Mutating a helical minibinder against an Afifella Maf family protein

The starting design is a 77-residue minibinder that lays two helices against a Maf family protein from Afifella. All structures and binding changes here are computed predictions, not observations.

Target sequence: MTQQLILASGSPARRALLGATGLTFDVLRAELDEEAAAAPLEESNASPADIAAALAMAKALTVSEQYPEALVIAADQTLECEGELLRKADDMGEARRQLLRLSGRTHFLHAALACAEAGQIVFEAQESAALALRQLSPEEVGRYLAFAGEEVLSSVGLYQFEGPGIRLMQRVDGDYFTILGLPLMPLLAFLRERGIGTF

Starting design: RRRRRRRRRRRRFQRRRYRRIRRLVGKIFERLEDYLEDLDDDDDDEDTIKAKKYMMAAYKFFYLLYKWLERQEDEEQ

Predicted structure:
């Protein structure tokens, strides 16, 4: 019950999701250039789900090496549309182009969760969600981006699903927490098996 | 019981996924070794230098995962 929990993520959304549970945890990032490390994986023909799993497991093990007595929680998420992996936009112009590309289509978010302890993966899970955007005119995309601001660049889907981005959706099929990048339900089930997070 | 059969199927699915991920990370290491065998960095153009930096970052980031996955495969033998 007193084991240190570490969230190995710099994501504000993941921090907020785990924080909302009332669990006590520390936030630590691996001291590695994750974006540069992900590029060869993204250029491969690997499935988006395997890419997310590899990144989550690598983050968990890296932090677990530094803090072997802690239970380390890491996650990662990839977006796929019609077989193509999409990455975060570098600027608002690219964000506009990607949203128009997703317009009227269904895309998938593949979230991976990995937990590590003493240099071992002790739990991992994957969950996916399917999101259909409405048919969006260039004008509506422009107004959305002006309203939402540059914070959309931190999300691979270019929308704030927990905020105004929900107004772009035609249909959502999947778990809210998974969409935000942390498969919270399997995580909490695993923690309960460890005696963590029961009242 | 059905729980025991579900655990065996989950373990087999997990093993196949771990092998895929190990092969994926291993291909990164092979590409990095190819780039690093070229010791004459003076002839590298900007794109080649950038690619080597990305591959080195990937090597450092995935090193522990690759070794862990190797141990999982060896322990199953």
């Amino acid at each position: 019950m007193t084991q240190q929990l570490i969230l190995a993520s710099g994501s504000p959304a993941r921090r907020a999701l785990l924080g909302a549970t009332g669990l006590t945890f520390d936030v630590l990032r691996a001291e590695l250039d994750e974006e540069a490390a992900a590029a060869p994986l993204e250029e491969s023909n690997a499935s988006p789900a395997d890419i997310a799993a590899a990144l989550a497991m690598a983050k968990a093990l890296t932090v677990s090496e530094q803090y072997p007595e802690a239970l380390v929680i890491a996650a990662d998420q990839t977006l796929e549309c019609e077989g193509e992996l999409l990455r975060k936009a570098d600027d608002m112009g690219e964000a506009r182009r990607q949203l128009l590309r997703l317009s009227g289509r269904t895309h998938f978010l593949h979230a991976a969760l990995a937990c590590a302890e003493a240099g071992q993966i002790v739990f991992e899970a994957q969950e996916s969600a399917a999101l259909a955007l409405r048919q969006l005119s260039p004008e509506e995309v422009g107004r959305y981006l002006a309203f939402a601001g540059e914070e959309v660049l931190s999300s691979v889907g270019l929308y704030q699903f927990e905020g105004p981005g929900i107004r772009l959706m035609q249909r959502v099929d999947g778990d809210y927490f998974t969409i935000l990048g942390l498969p919270l339900m399997p995580l909490l089930a695993f923690l309960r098996e460890r005696g963590i997070g029961t009242f | 019981r059905r729980r025991r059969r579900r655990r065996r199927r989950r373990r087999r699915f997990q093993r196949r996924r771990y092998r895929r991920i190990r092969r994926l990370v291993g291909k990164i290491f092979e590409r990095l070794e190819d780039y690093l065998e070229d010791l004459d960095d003076d002839d590298d153009d900007e794109d080649t230098i950038k690619a080597k930096k990305y591959m080195m970052a990937a090597y450092k980031f995935f090193y522990l995962l690759y070794k862990w996955l190797e141990r999982q495969e060896d322990e199953e033998q």

On binder helix 1, Q14, R17 and Y18 converge on target E124, R20 pairs with target D50, and I21, L24 and I28 touch a nonpolar stretch. Helix 2 sets F61, F62 and L65 around target A58, flanked by binder Y54 at one end and W68 at the other.

Predicted binding by the L65E mutant trails far behind that of the starting design. Binder L65 rests on target A54, M57, A58 and L61, and with glutamate no reliable complex emerges. Burying a charge among these nonpolar side chains is probably too costly.

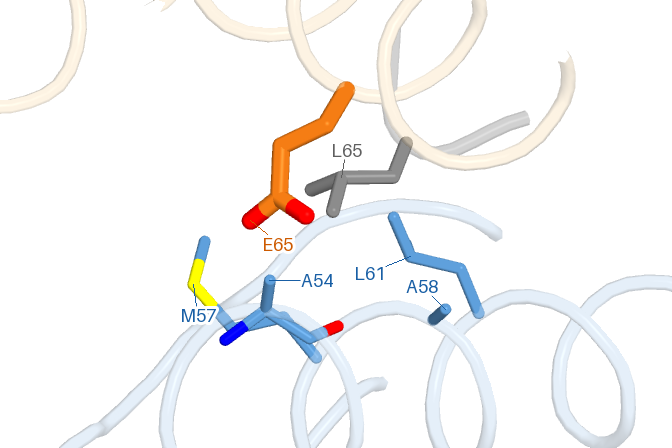
L65E overlaid on the earlier pose, with the old side chain gray, the new one orange, and target A54, M57, A58 and L61 blue. In every panel, a dashed line is a polar contact in that particular model; a bond that most other predictions lack is treated as absent in the text.

The modelled outcome of R17N is a large loss of binding. Arginine forms a salt bridge with target E124, which the shorter, neutral asparagine cannot replace. That may be why the mutant's placement becomes uncertain.

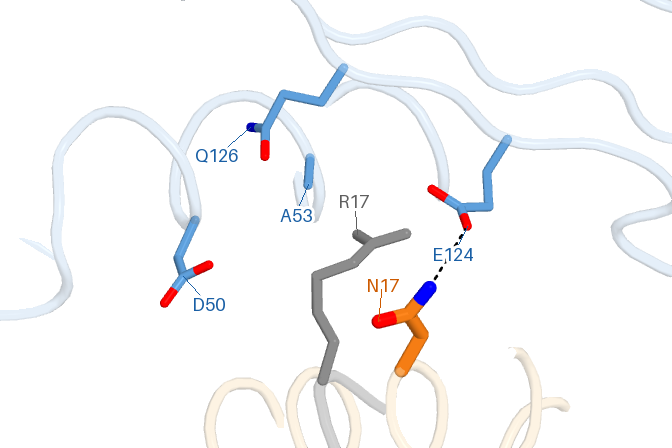
R17N beside target D50, A53, E124 and Q126.

K60I is expected to render the binder much less sticky toward the target. Lysine only grazes target L32, so the contacts do not explain why the mutant has no convincing bound arrangement.

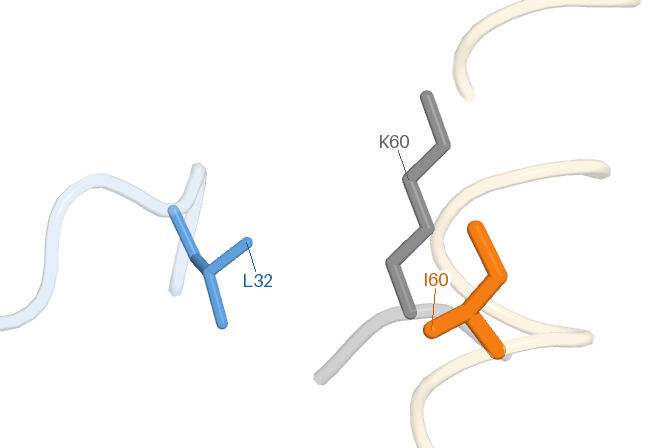
K60I overlaid on the earlier pose, near target L32.

Computed binding by M55K resembles that of the starting design. Methionine leans on target P40, whereas lysine finds no lasting partner. Elsewhere, binder F62 picks up target A37 and binder Y18 stops packing against target E124. The methionine contact seems dispensable, but the mutation is not kept.

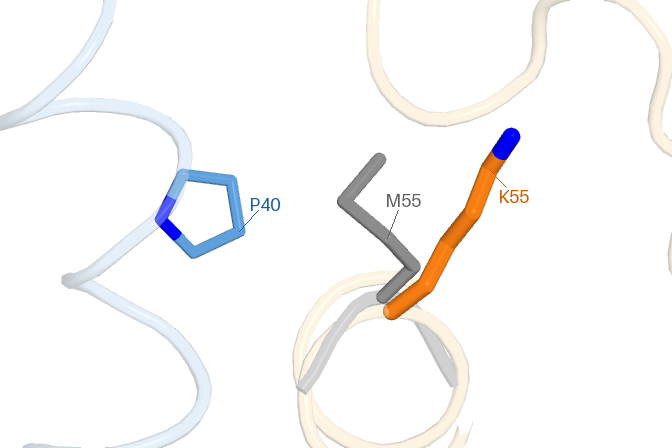
M55K beside target P40.

The predicted outcome of F61M/W68R is a steep drop in binding. Binder F61 nestles among target L32, E34, A37, L55, A58 and K59, while binder W68 covers target M57, L61, Q120 and I121 and hydrogen-bonds to Q120. With both rings gone the binder cannot be placed reliably, and neither mutation can be blamed alone.

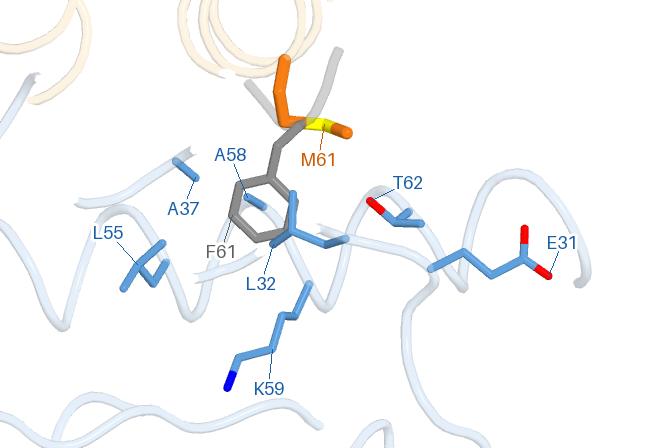
F61M among target L32, A37, L55, A58 and K59.

Y18P/R20P makes the binder far less sticky in the prediction. Tyrosine contacts target M57 and hydrogen-bonds to E124, and arginine pairs with target D50. Prolines offer neither polar interaction and tend to break helices, so either effect could account for the poorly defined complex.

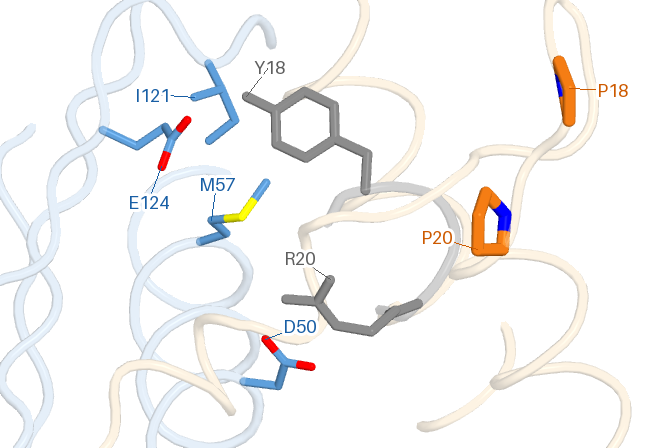
Y18P/R20P overlaid on the earlier pose, with target D50, M57, I121 and E124.

Modelled binding by R17Y falls far short of the working design, which is still the starting sequence. Like asparagine, tyrosine leaves the docking uncertain. Since both small and large neutral replacements lose, the positive charge facing target E124 is probably what matters.

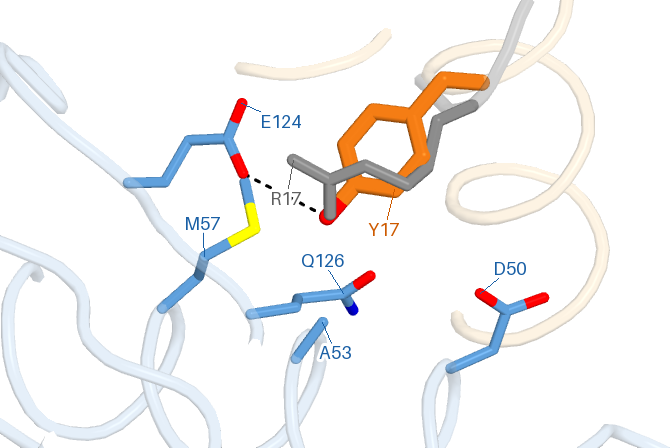
R17Y beside target D50, A53, M57, E124 and Q126.

The expected outcome of L65F is a large loss of binding. Phenylalanine preserves the nonpolar character, yet no dependable fit is found. Taken with L65E, this suggests that the site over target A54 and A58 needs a side chain that is both hydrophobic and about the size of leucine.

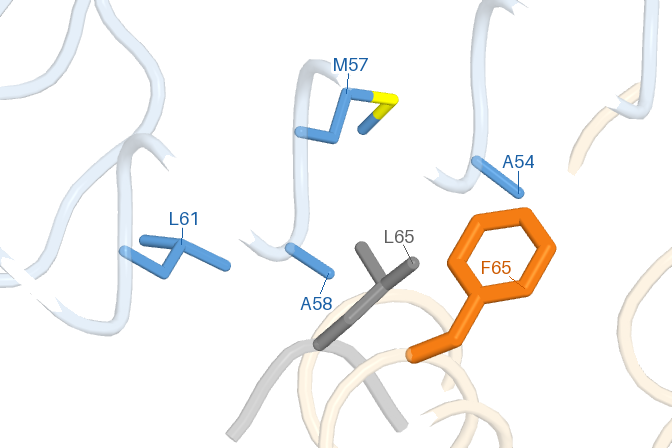
L65F overlaid on the earlier pose, against target A54, M57, A58 and L61.

K60R is predicted to leave the binder about as sticky as before, and is not carried forward. Lysine's glancing touch on target L32 gives way to no persistent contact. Since arginine is tolerated and isoleucine is not, a polar or positive side chain may serve the binder itself here.

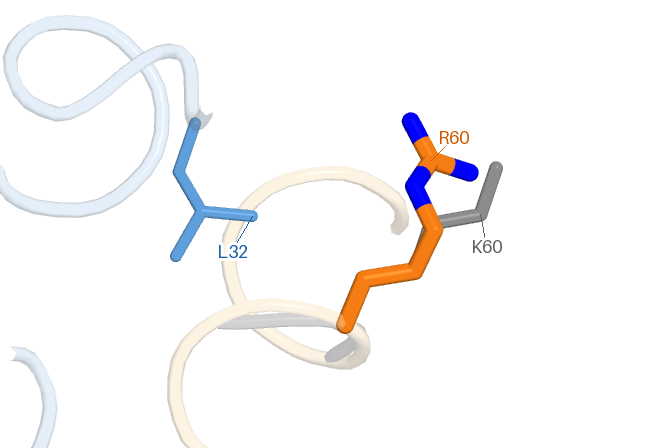
K60R near target L32.

Computed binding by F62Y/L64F is close to that of the working design. Binder F62 sits against target L41, A54, L55 and A58. Tyrosine retains L41 and turns to target A37, touching it and hydrogen-bonding to its backbone. Binder F64 keeps leucine's partners, target L61 and E65. Binder I21 gains target M57, while binder Y54, M55 and A57 lose contacts. The changes may offset one another, and the pair is not kept.

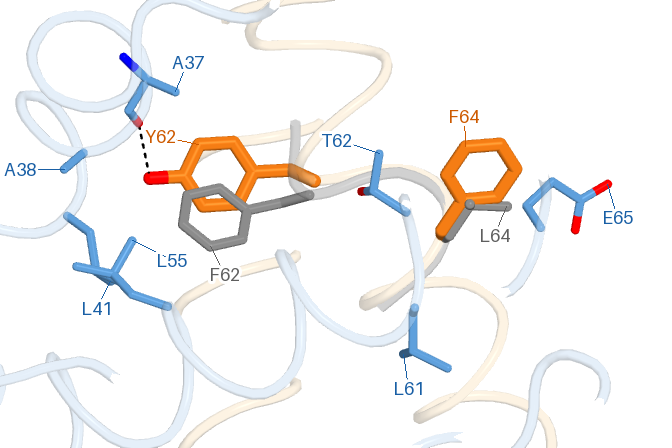
F62Y/L64F with target A37, L41, L55, L61 and E65.

The modelled outcome of L69A is a sharp fall in binding. Leucine merely brushes target M57, yet alanine leaves the binder without a trustworthy placement. The contacts do not account for this, though leucine may support the binder's own fold.

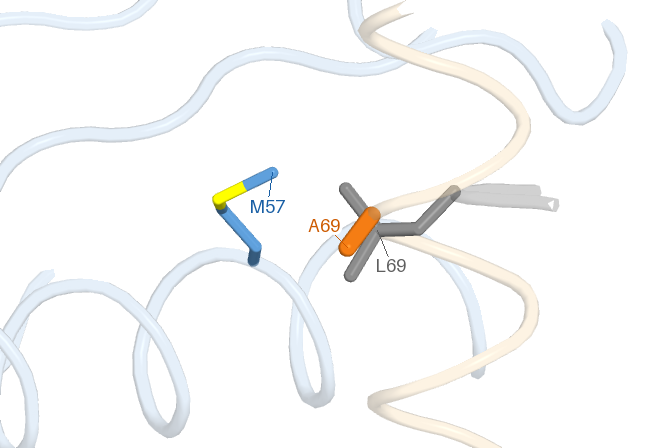
L69A overlaid on the earlier pose, near target M57.

Y18H is predicted to make the binder stickier toward the target. Histidine preserves tyrosine's hydrogen bond and packing with target E124 but gives up target M57. Binder I21 gains target A53, while binder M55 leaves target P40. The smaller polar ring may let helix 1 settle more comfortably while still engaging the glutamate. This mutant becomes the working design.

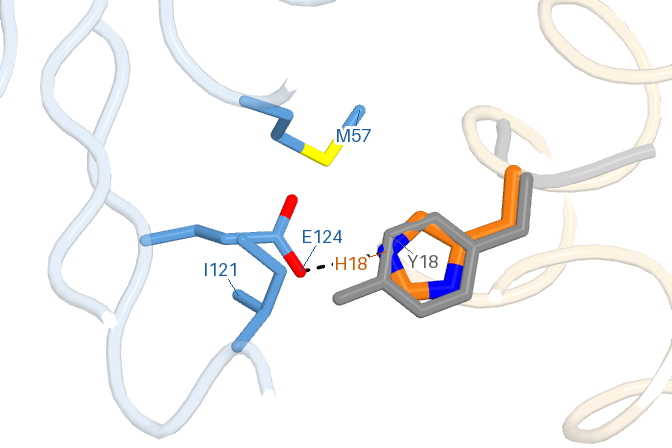
Y18H beside target M57, I121 and E124.

Expected binding by F62L lags far behind that of the new working design. Phenylalanine spans target A37, L41, A54, L55 and A58, and leucine yields no well-defined complex. Tyrosine is tolerated here alongside L64F, so a broad aromatic ring seems to matter more than hydrophobicity alone.

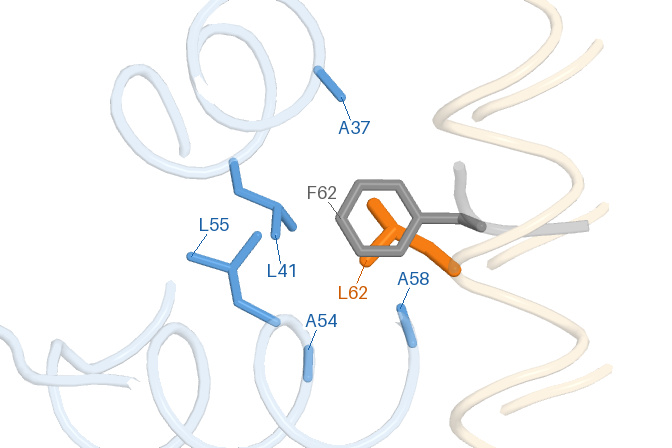
F62L overlaid on the earlier pose, among target A37, L41, A54, L55 and A58.

The computed outcome of F61E is a loss of binding. Glutamate still reaches target L32 and A58 but loses the ring's contacts with target E34, A37, L55 and K59. It forms no salt bridge with that lysine, and probably fills this largely nonpolar pocket poorly.

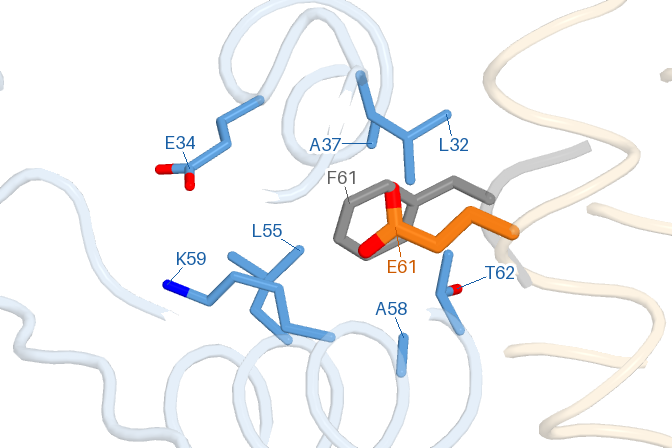
F61E among target L32, E34, A37, L55, A58 and K59.

V25L/Y54L renders the binder stickier in the prediction. Binder V25 has no regular partner, and leucine there just reaches target L41. Binder Y54 touches only target A36 in the working design, whereas leucine covers A36, A39 and P40, a patch that plausibly suits a compact aliphatic side chain. Binder H18 also gains target M57. Neither mutation is tested alone, and both join Y18H in the working design.

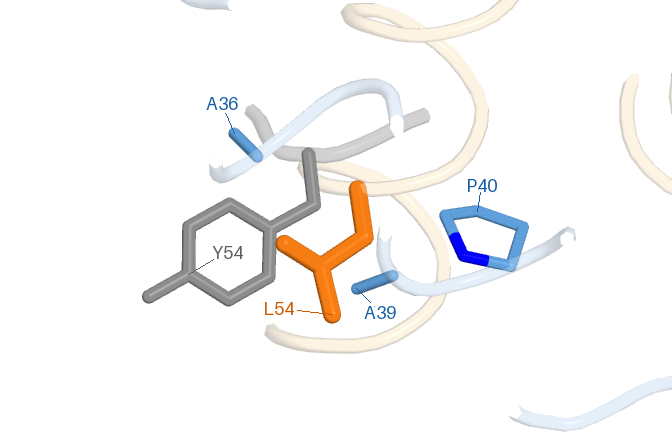
Y54L against target A36, A39 and P40.

Modelled binding by I28V/F61M trails that of the working design. Valine keeps isoleucine's contacts with target P40 and L41. Methionine holds target L32, A58 and K59 but lets go of E34, A37 and L55. Binder L54 also loses its patch, and a new salt bridge from binder R31 to target E43 does not compensate. Removing the ring is a plausible cause, although the two mutations are not separated.

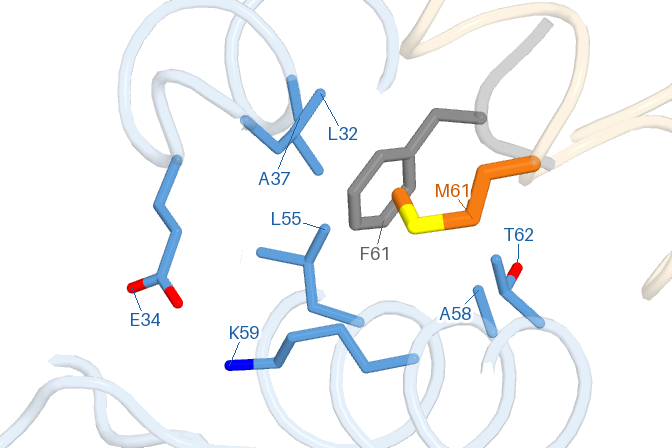
F61M among target L32, E34, A37, L55, A58 and K59.

The predicted outcome of L64I/W68A is a large loss of binding. Isoleucine maintains contact with target L61 and E65. Alanine touches only target L61, giving up tryptophan's packing on Q120 and I121 and its hydrogen bond to Q120. Binder R71 and Q72 form new hydrogen bonds to the target backbone at G119 and I121, while binder R17, I21 and L24 shed contacts. The missing tryptophan surface is the likelier cause, but L64I may contribute.

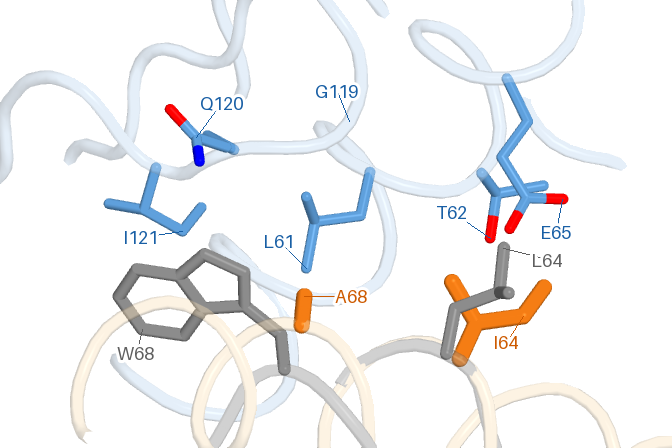
L64I/W68A with target L61, E65, G119, Q120 and I121.

The best design carries Y18H/V25L/Y54L. It is predicted to bind far better than the starting design, through a confidently modelled interface.

Final design: RRRRRRRRRRRRFQRRRHRRIRRLLGKIFERLEDYLEDLDDDDDDEDTIKAKKLMMAAYKFFYLLYKWLERQEDEEQ

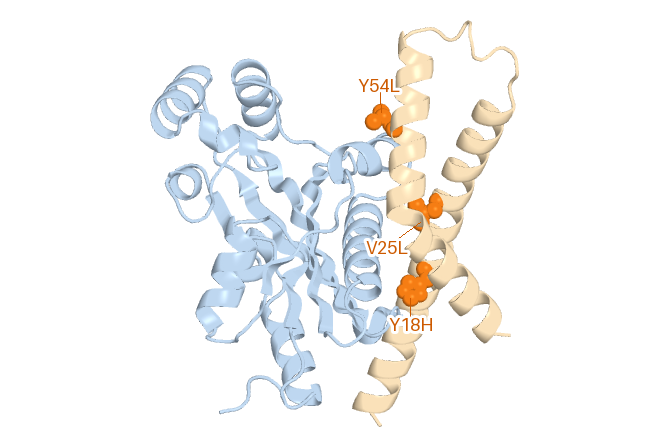
The final complex, with the target pale blue, the binder pale orange and the Y18H/V25L/Y54L side chains as orange spheres.

Against this target, the predictions favor a hydrophobic core on binder helix 2: aromatic rings at 61 and 62 and leucine at 65, gathered around target A58. They also favor tryptophan at binder 68, reaching target Q120 and I121, and leucines at binder 25 and 54, near target P40 and L41, though that evidence comes from paired mutations. On helix 1 they favor arginine at 17 and histidine at 18, both facing target E124, with binder R20 left paired to target D50.

Binder position 55 accepts lysine, and 60 accepts either lysine or arginine. The predictions argue against acidic side chains in the core, extra bulk at 65, neutral replacements at 17 and prolines in helix 1. They also disfavor isoleucine at 60 and alanine at 69, even though those positions hardly meet the target.